# Substitutions in a minibinder against a chalcone isomerase domain protein

The target was a chalcone isomerase domain-containing protein from Oceanospirillaceae, and the binder was a 63-residue miniprotein.

Target sequence: MLRTLMMTLLLTATGPLWAITVENVDVPDVVPATADSPEMTLRGASVRRVYGFVEVYVGALYLKNSALEDKEIIRVDDPRRMVFYVTSERVSARRFTNAIQEGLAINITTGEMAAMSERVNQLVSLFDHKFVEGTVGYIEWVPDLQESRIVIDDTVRGSVPGKDLNDALLKIWIGDHPVSERFKEEVLGHRDS

Starting binder: QEEKDSNKEAIKDKLMLEMKYAYKNLEETIDDSDDDDTDDKLDKLFDRFDKEFKKNGFKVKFL

Here is the predicted structure of the unmutated complex.
């Protein structure tokens, strides 16, 4: 009787509304509203490892409606945010931006890339400094402005118009050709990180 | 076919071990030094990793 009651109280007392910890990074369950964006809730988080051993960042997907079905996340015109908690010592701007362009190229058609190429160049130009351990950055879709917003360490770096570009960017991580299938499943909340 | 896949995986494992060793050696230098030359060396090391993966037929997705 007492053991069952204690187990029940423990379950009800340990709400998941604070944060989850992924590889020593505390990932908040909720990001607060800003002037241009509502409060959003965590869909899932994952560690990005490259070459099998380099932990580059913890990625976290935040949604207005974190219960959306997977295929609806890109389709709806809702606020959303892909957050990067950098865990590697240093990542150059050149290396990061090349990886963005490569990730886009494998997830969209040549015609789609041609249609957004100048806006892709504009977006990558916003990443003009290296990332270091502890850097927090994000790419956010802002429906009221119809823009992708780039924020690094609480500084808005700029914005680039068009939902087609933001959809394409998100496909790098949750599209048909993601950076890794495990990463995709974990940021979608289908697998523990 | 299975032997070829197993052989390719063994090559990948060996390459990853060599790369891990090289990365650890550079990382220890970072801990002792705080200069921009270390940043350039790390970036070049990742470029070499990309080349080694590609040379051996492996795809590289840094992001």

The target's site combined a ridge around Y51 and F53, a basic patch (R90, R94, R95, K130) and a hydrophobic pocket lined by F96, A99, I100 and W173. The binder's two helices met the ridge, its second helix also faced the basic patch, and its C-terminal tail reached the pocket.

All structures and binding outcomes here were computed, and none was measured. Each variant was compared with the baseline, the best design up to that point. Substitutions always refer to the binder.

## D43->Q, K61->S and L63->N

Together these substitutions gave a large predicted loss. No reliable binding pose emerged. In the binder's second helix, D43 had paired with target R94, while tail residue K61 had touched target I106 and V179, and L63 had filled the pocket. Losing both charge and nonpolar surface was a plausible cause, though no single substitution could be blamed.

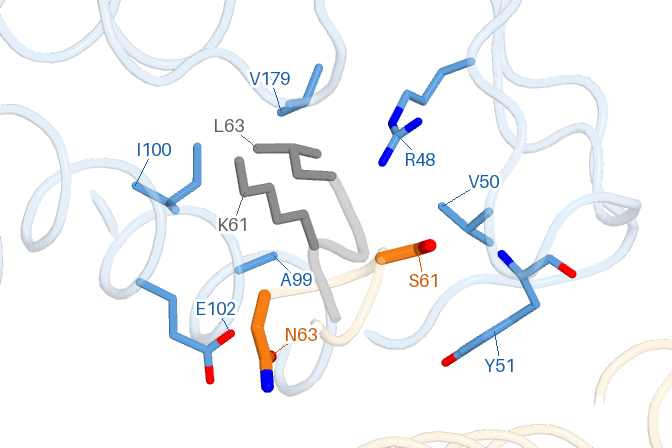
K61->S and L63->N overlaid on the earlier pose near target R48, A99 and I100, with old side chains gray, new ones orange and target residues blue. Throughout, dashed lines are the polar contacts of just the one model drawn; a bond that most other predictions lack is treated as absent in the text.

## K61->I

This variant ranked higher and became the baseline. In the tail, isoleucine kept the backbone hydrogen bond to target R48 and the packing against I106 and V179, gave up a hydrogen bond to P178, and added contacts with A99 and E102. A branched hydrocarbon probably suited this largely nonpolar surface better than charged lysine. Binder K54 also gained a salt bridge to target E102.

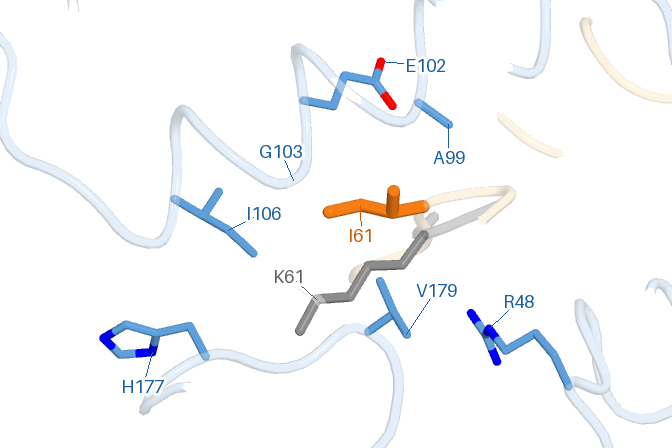
K61->I beside target R48, A99, E102, I106 and V179.

## M16->Y, I30->V and S33->N

The combination ranked far lower. Tyrosine in the first helix kept methionine's contact with target Y51 and added G52. The two loop positions hardly touched the target before or after. Binder D34 lost its salt bridge to target R90, but these small changes did not explain so large a drop.

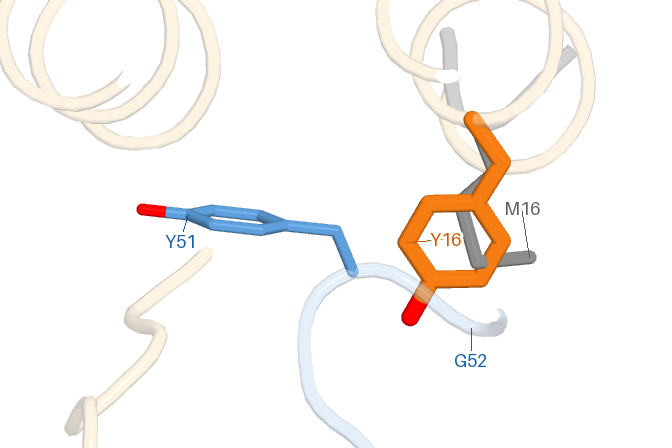
M16->Y beside target Y51 and G52.

## F62->M

A large predicted loss followed this single substitution. The tail's phenylalanine had nestled among target V50, Y51, V54, V56, V91 and R95, whereas methionine reached only V50, Y51 and V91. A flexible, narrow chain apparently could not replace the broad ring.

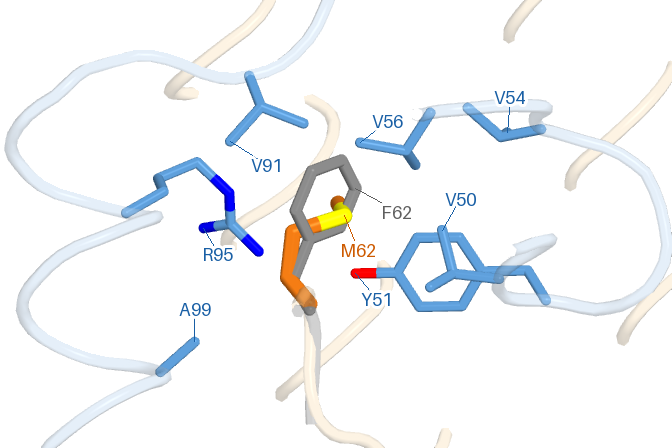
F62->M among target V50, Y51, V54, V56, V91 and R95.

## D39->E, D43->S and F49->Y

These second-helix substitutions produced a large predicted loss. Glutamate kept D39's charge but lost its salt bridges to target R90 and K130. Serine gave up D43's links to target S92 and R94, making a backbone hydrogen bond to R95 instead. Tyrosine lost F49's contact with target Y51. Any of these changes may have contributed.

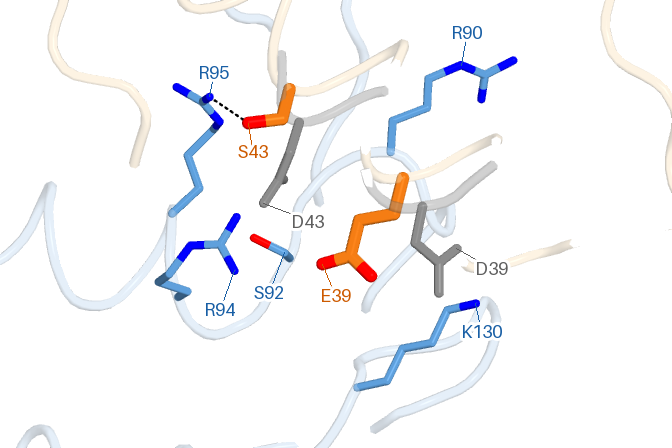
D39->E and D43->S near target R90, S92, R94, R95 and K130.

## L63->I

The ranking was essentially unchanged, so the baseline stayed. Like leucine, the terminal isoleucine packed against target F96, A99, I100, I172 and W173 and made backbone hydrogen bonds to R48 and Y57, adding another to W173. The pocket seemed to accept either branching pattern.

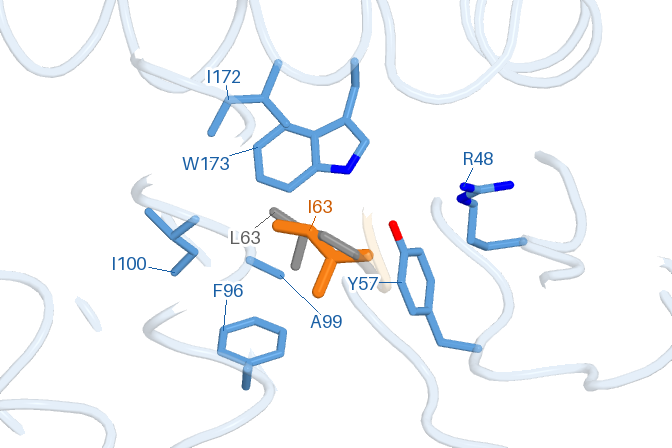
L63->I among target F96, A99, I100, I172 and W173.

## F62->L

With leucine here, the design ranked far lower. Of the tail phenylalanine's partners, only target V50 and R95 remained. Since methionine had also failed to substitute, hydrophobicity alone seemed insufficient, and the ring's size and flatness probably mattered.

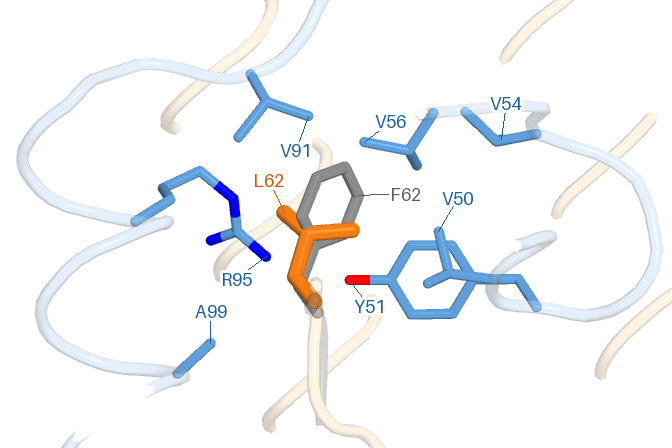
F62->L near target V50, Y51, V56, V91 and R95.

## F46->Y

This substitution gave no clear predicted gain or loss and was not kept. Tyrosine in the second helix preserved the packing against target Y51, V54 and R95 and the backbone hydrogen bond to Y51. The ring evidently did the same job with a hydroxyl attached.

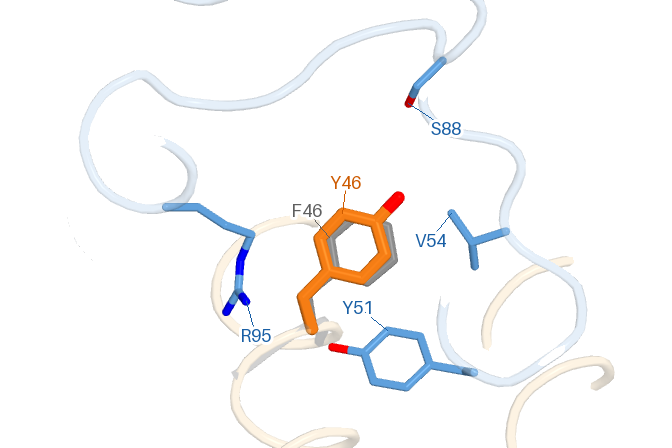
F46->Y beside target Y51, V54, S88 and R95.

## K54->R

Arginine brought a predicted loss. The lysine, in the second helix, had formed a salt bridge with target E102, but its replacement made no lasting contact. Keeping the charge did not keep the pairing, perhaps because arginine's bulkier tip fitted less well.

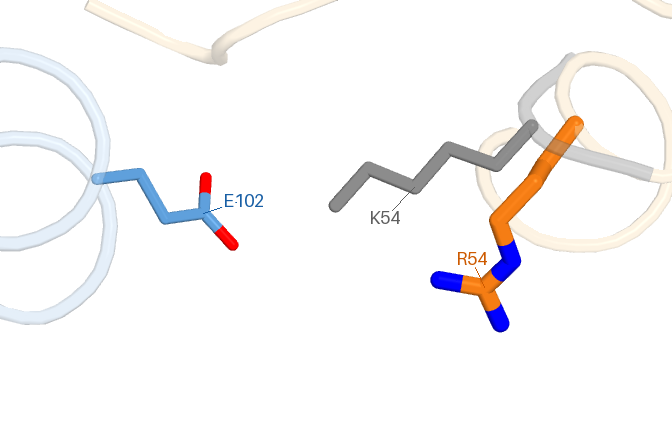
K54->R near target E102.

## M16->E

The variant ranked level with the baseline and was set aside. Glutamate in the first helix still lay against target Y51 and also touched G52. Tolerance of a charge suggested a partly exposed position.

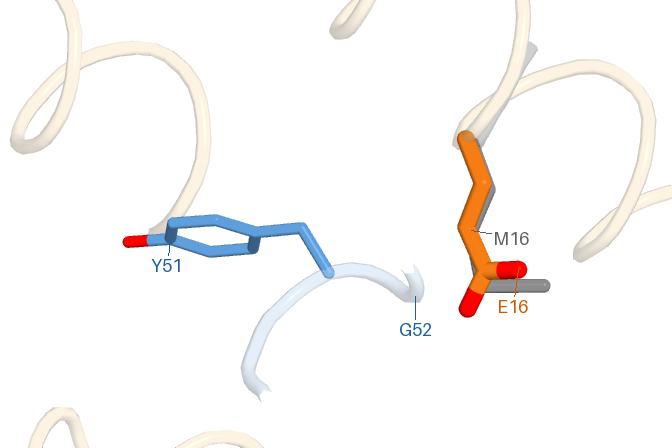
M16->E beside target Y51 and G52.

## L42->F, D43->E and L63->Q

This set ranked much lower. In the second helix, phenylalanine kept leucine's contact with target R90, and glutamate preserved the links to S92 and R94 while adding a salt bridge to R95. The terminal glutamine, however, left the pocket and lost the backbone hydrogen bonds to target R48 and Y57. Its polarity was the likeliest cause, although it was not tested alone.

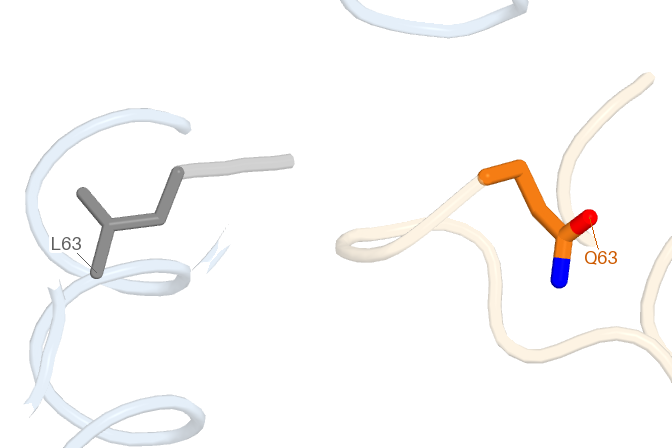
L63->Q with the old binder overlaid on the new pose and no target residue near enough to draw.

## K20->Y, D39->Q and L63->Y

The result was a large predicted loss. The complex could not be placed with confidence, so no new contacts could be read. Binder K20, in the first helix, had rested on target F53. Glutamine removed the charge that had paired with target R90 and K130, and tyrosine put a larger, hydroxyl-bearing ring at the pocket position. Their effects could not be separated.

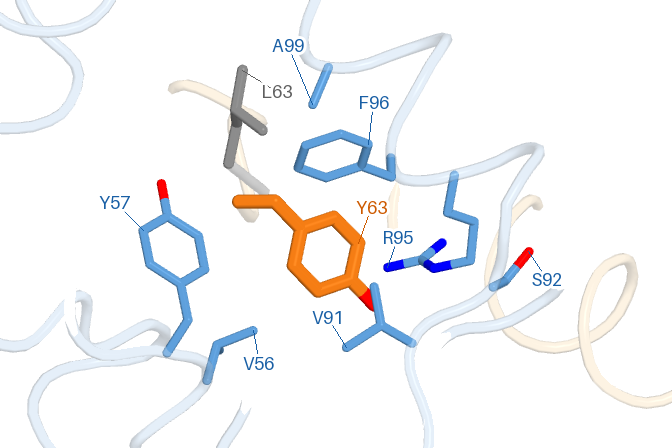
L63->Y near target V56, Y57, V91, F96 and A99.

## D5->P

Proline left the ranking about where it was, and the baseline stood. Neither residue made steady contact with the target. Proline usually disrupts helices, but was probably tolerated so near the start of the first one.

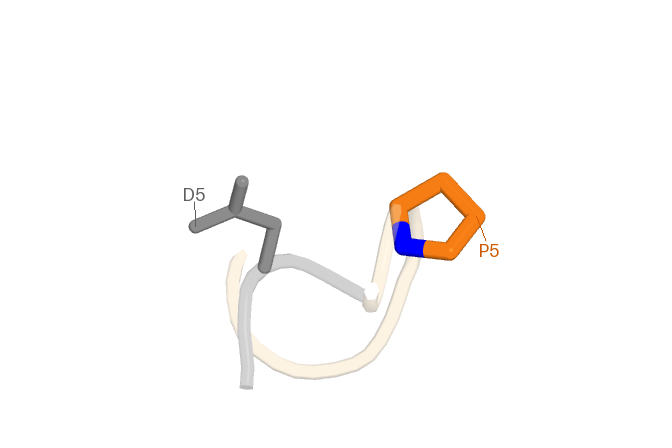
D5->P with the old binder overlaid on the new pose and no target residue within drawing range.

## D35->E

This variant ranked neither higher nor lower and was not retained. Early in the second helix, aspartate had grazed target R90, and glutamate grazed K130 instead. Binder D34 lost its salt bridge to target R90, suggesting that this pairing was dispensable.

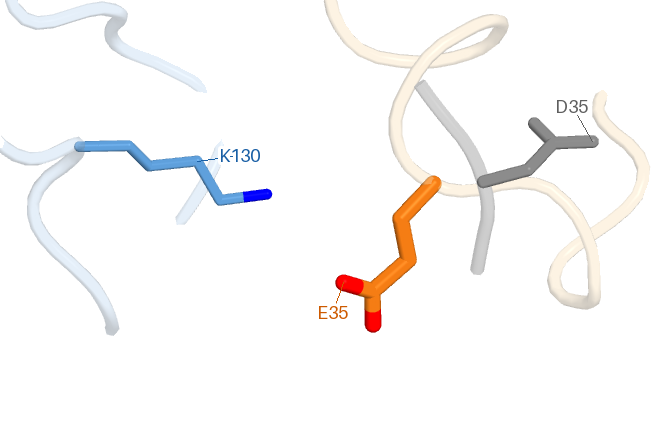
D35->E near target K130.

## M16->E, T38->A and F46->Y

Together these gave a predicted gain, and all three entered the baseline. E16 and Y46 made the contacts seen when each was tried alone, and alanine, like threonine, only brushed target R90. Binder D35 gained salt bridges to target R90 and K130, and D43 gained one to R95, while D34 and K54 lost theirs.

Alanine favors helices more than threonine does and may have steadied the acidic second helix. It was never tested alone, however, so the gain belonged to the combination, even though its partners had been neutral individually.

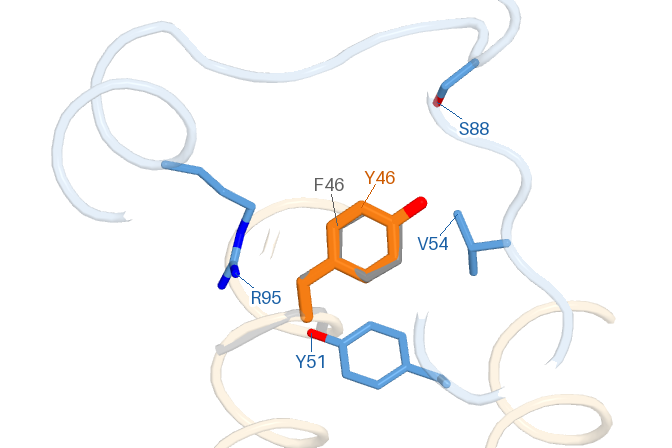
F46->Y next to target Y51, V54, S88 and R95.

## D43->E, I61->F and L63->W

The ranking barely moved, and the baseline was retained. Glutamate preserved the second helix's links to target S92, R94 and R95. In the tail, phenylalanine kept target E102 and I106 but lost A99 and V179. Tryptophan kept F96 and the backbone hydrogen bonds, exchanging leucine's other partners for target V56, Y57, F84, V91 and F131. The pocket apparently had room for a large ring, although opposing effects might have canceled.

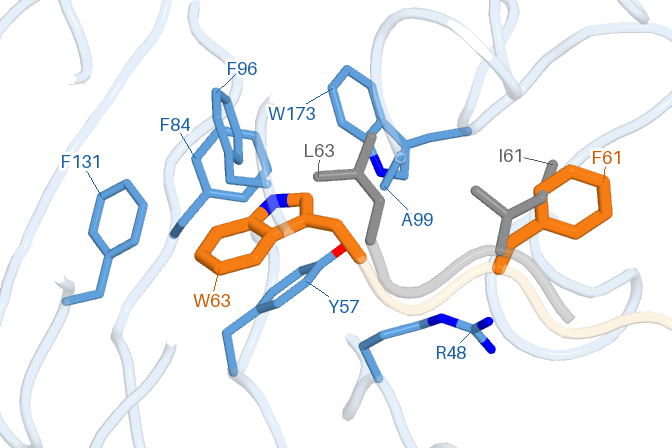
I61->F and L63->W near target R48, Y57, F84, F96 and F131.

## K59->R

No appreciable predicted change resulted, and lysine stayed. Both side chains only skimmed target I106 from the tail, consistent with a peripheral position.

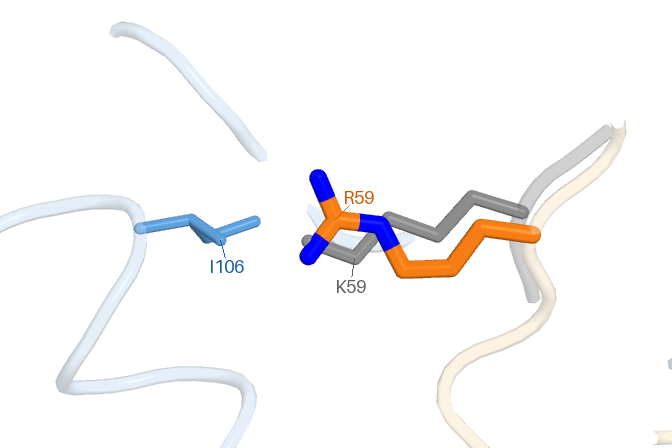
K59->R near target I106.

## The resulting design

The best design carried M16->E, T38->A, F46->Y and K61->I. It ranked far higher than the start and had a confidently predicted interface.

Final binder: QEEKDSNKEAIKDKLELEMKYAYKNLEETIDDSDDDDADDKLDKLYDRFDKEFKKNGFKVIFL

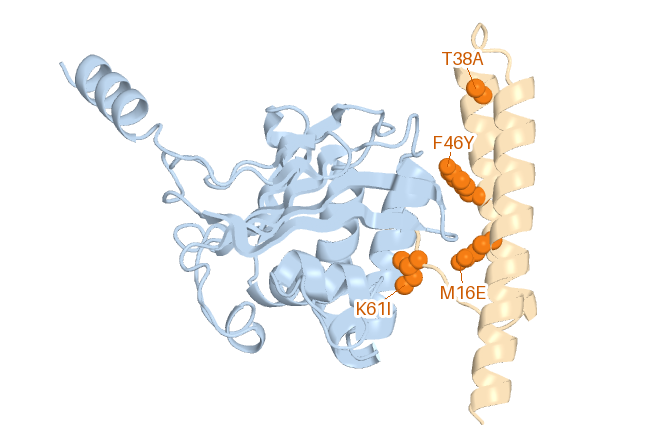
The final complex, with the target pale blue, the binder pale orange and side chains that differ from the start as orange spheres.

## What the target favors

The predictions favored a hydrophobic tail whose backbone hydrogen-bonded to target R48 and Y57. Binder position 62 was the clearest requirement, with phenylalanine far preferable to methionine or leucine. Position 61 favored isoleucine over lysine. Position 63 accepted leucine or isoleucine, and tryptophan in one combination. Asparagine, glutamine and tyrosine there appeared only in much lower-ranked combinations, making them risky choices.

Along the binder's second helix, the predictions supported phenylalanine or tyrosine at 46 against target Y51, and acidic residues at 35, 39, 43, 47 and 50 facing the basic patch, although 47 and 50 were never varied. They argued against arginine at 54 and, less directly, against replacing D39 or removing the charge at 43. Binder positions 5, 16 and 59 offered some freedom, while the best-ranked design kept its aromatic anchors, nonpolar tail and acidic face together.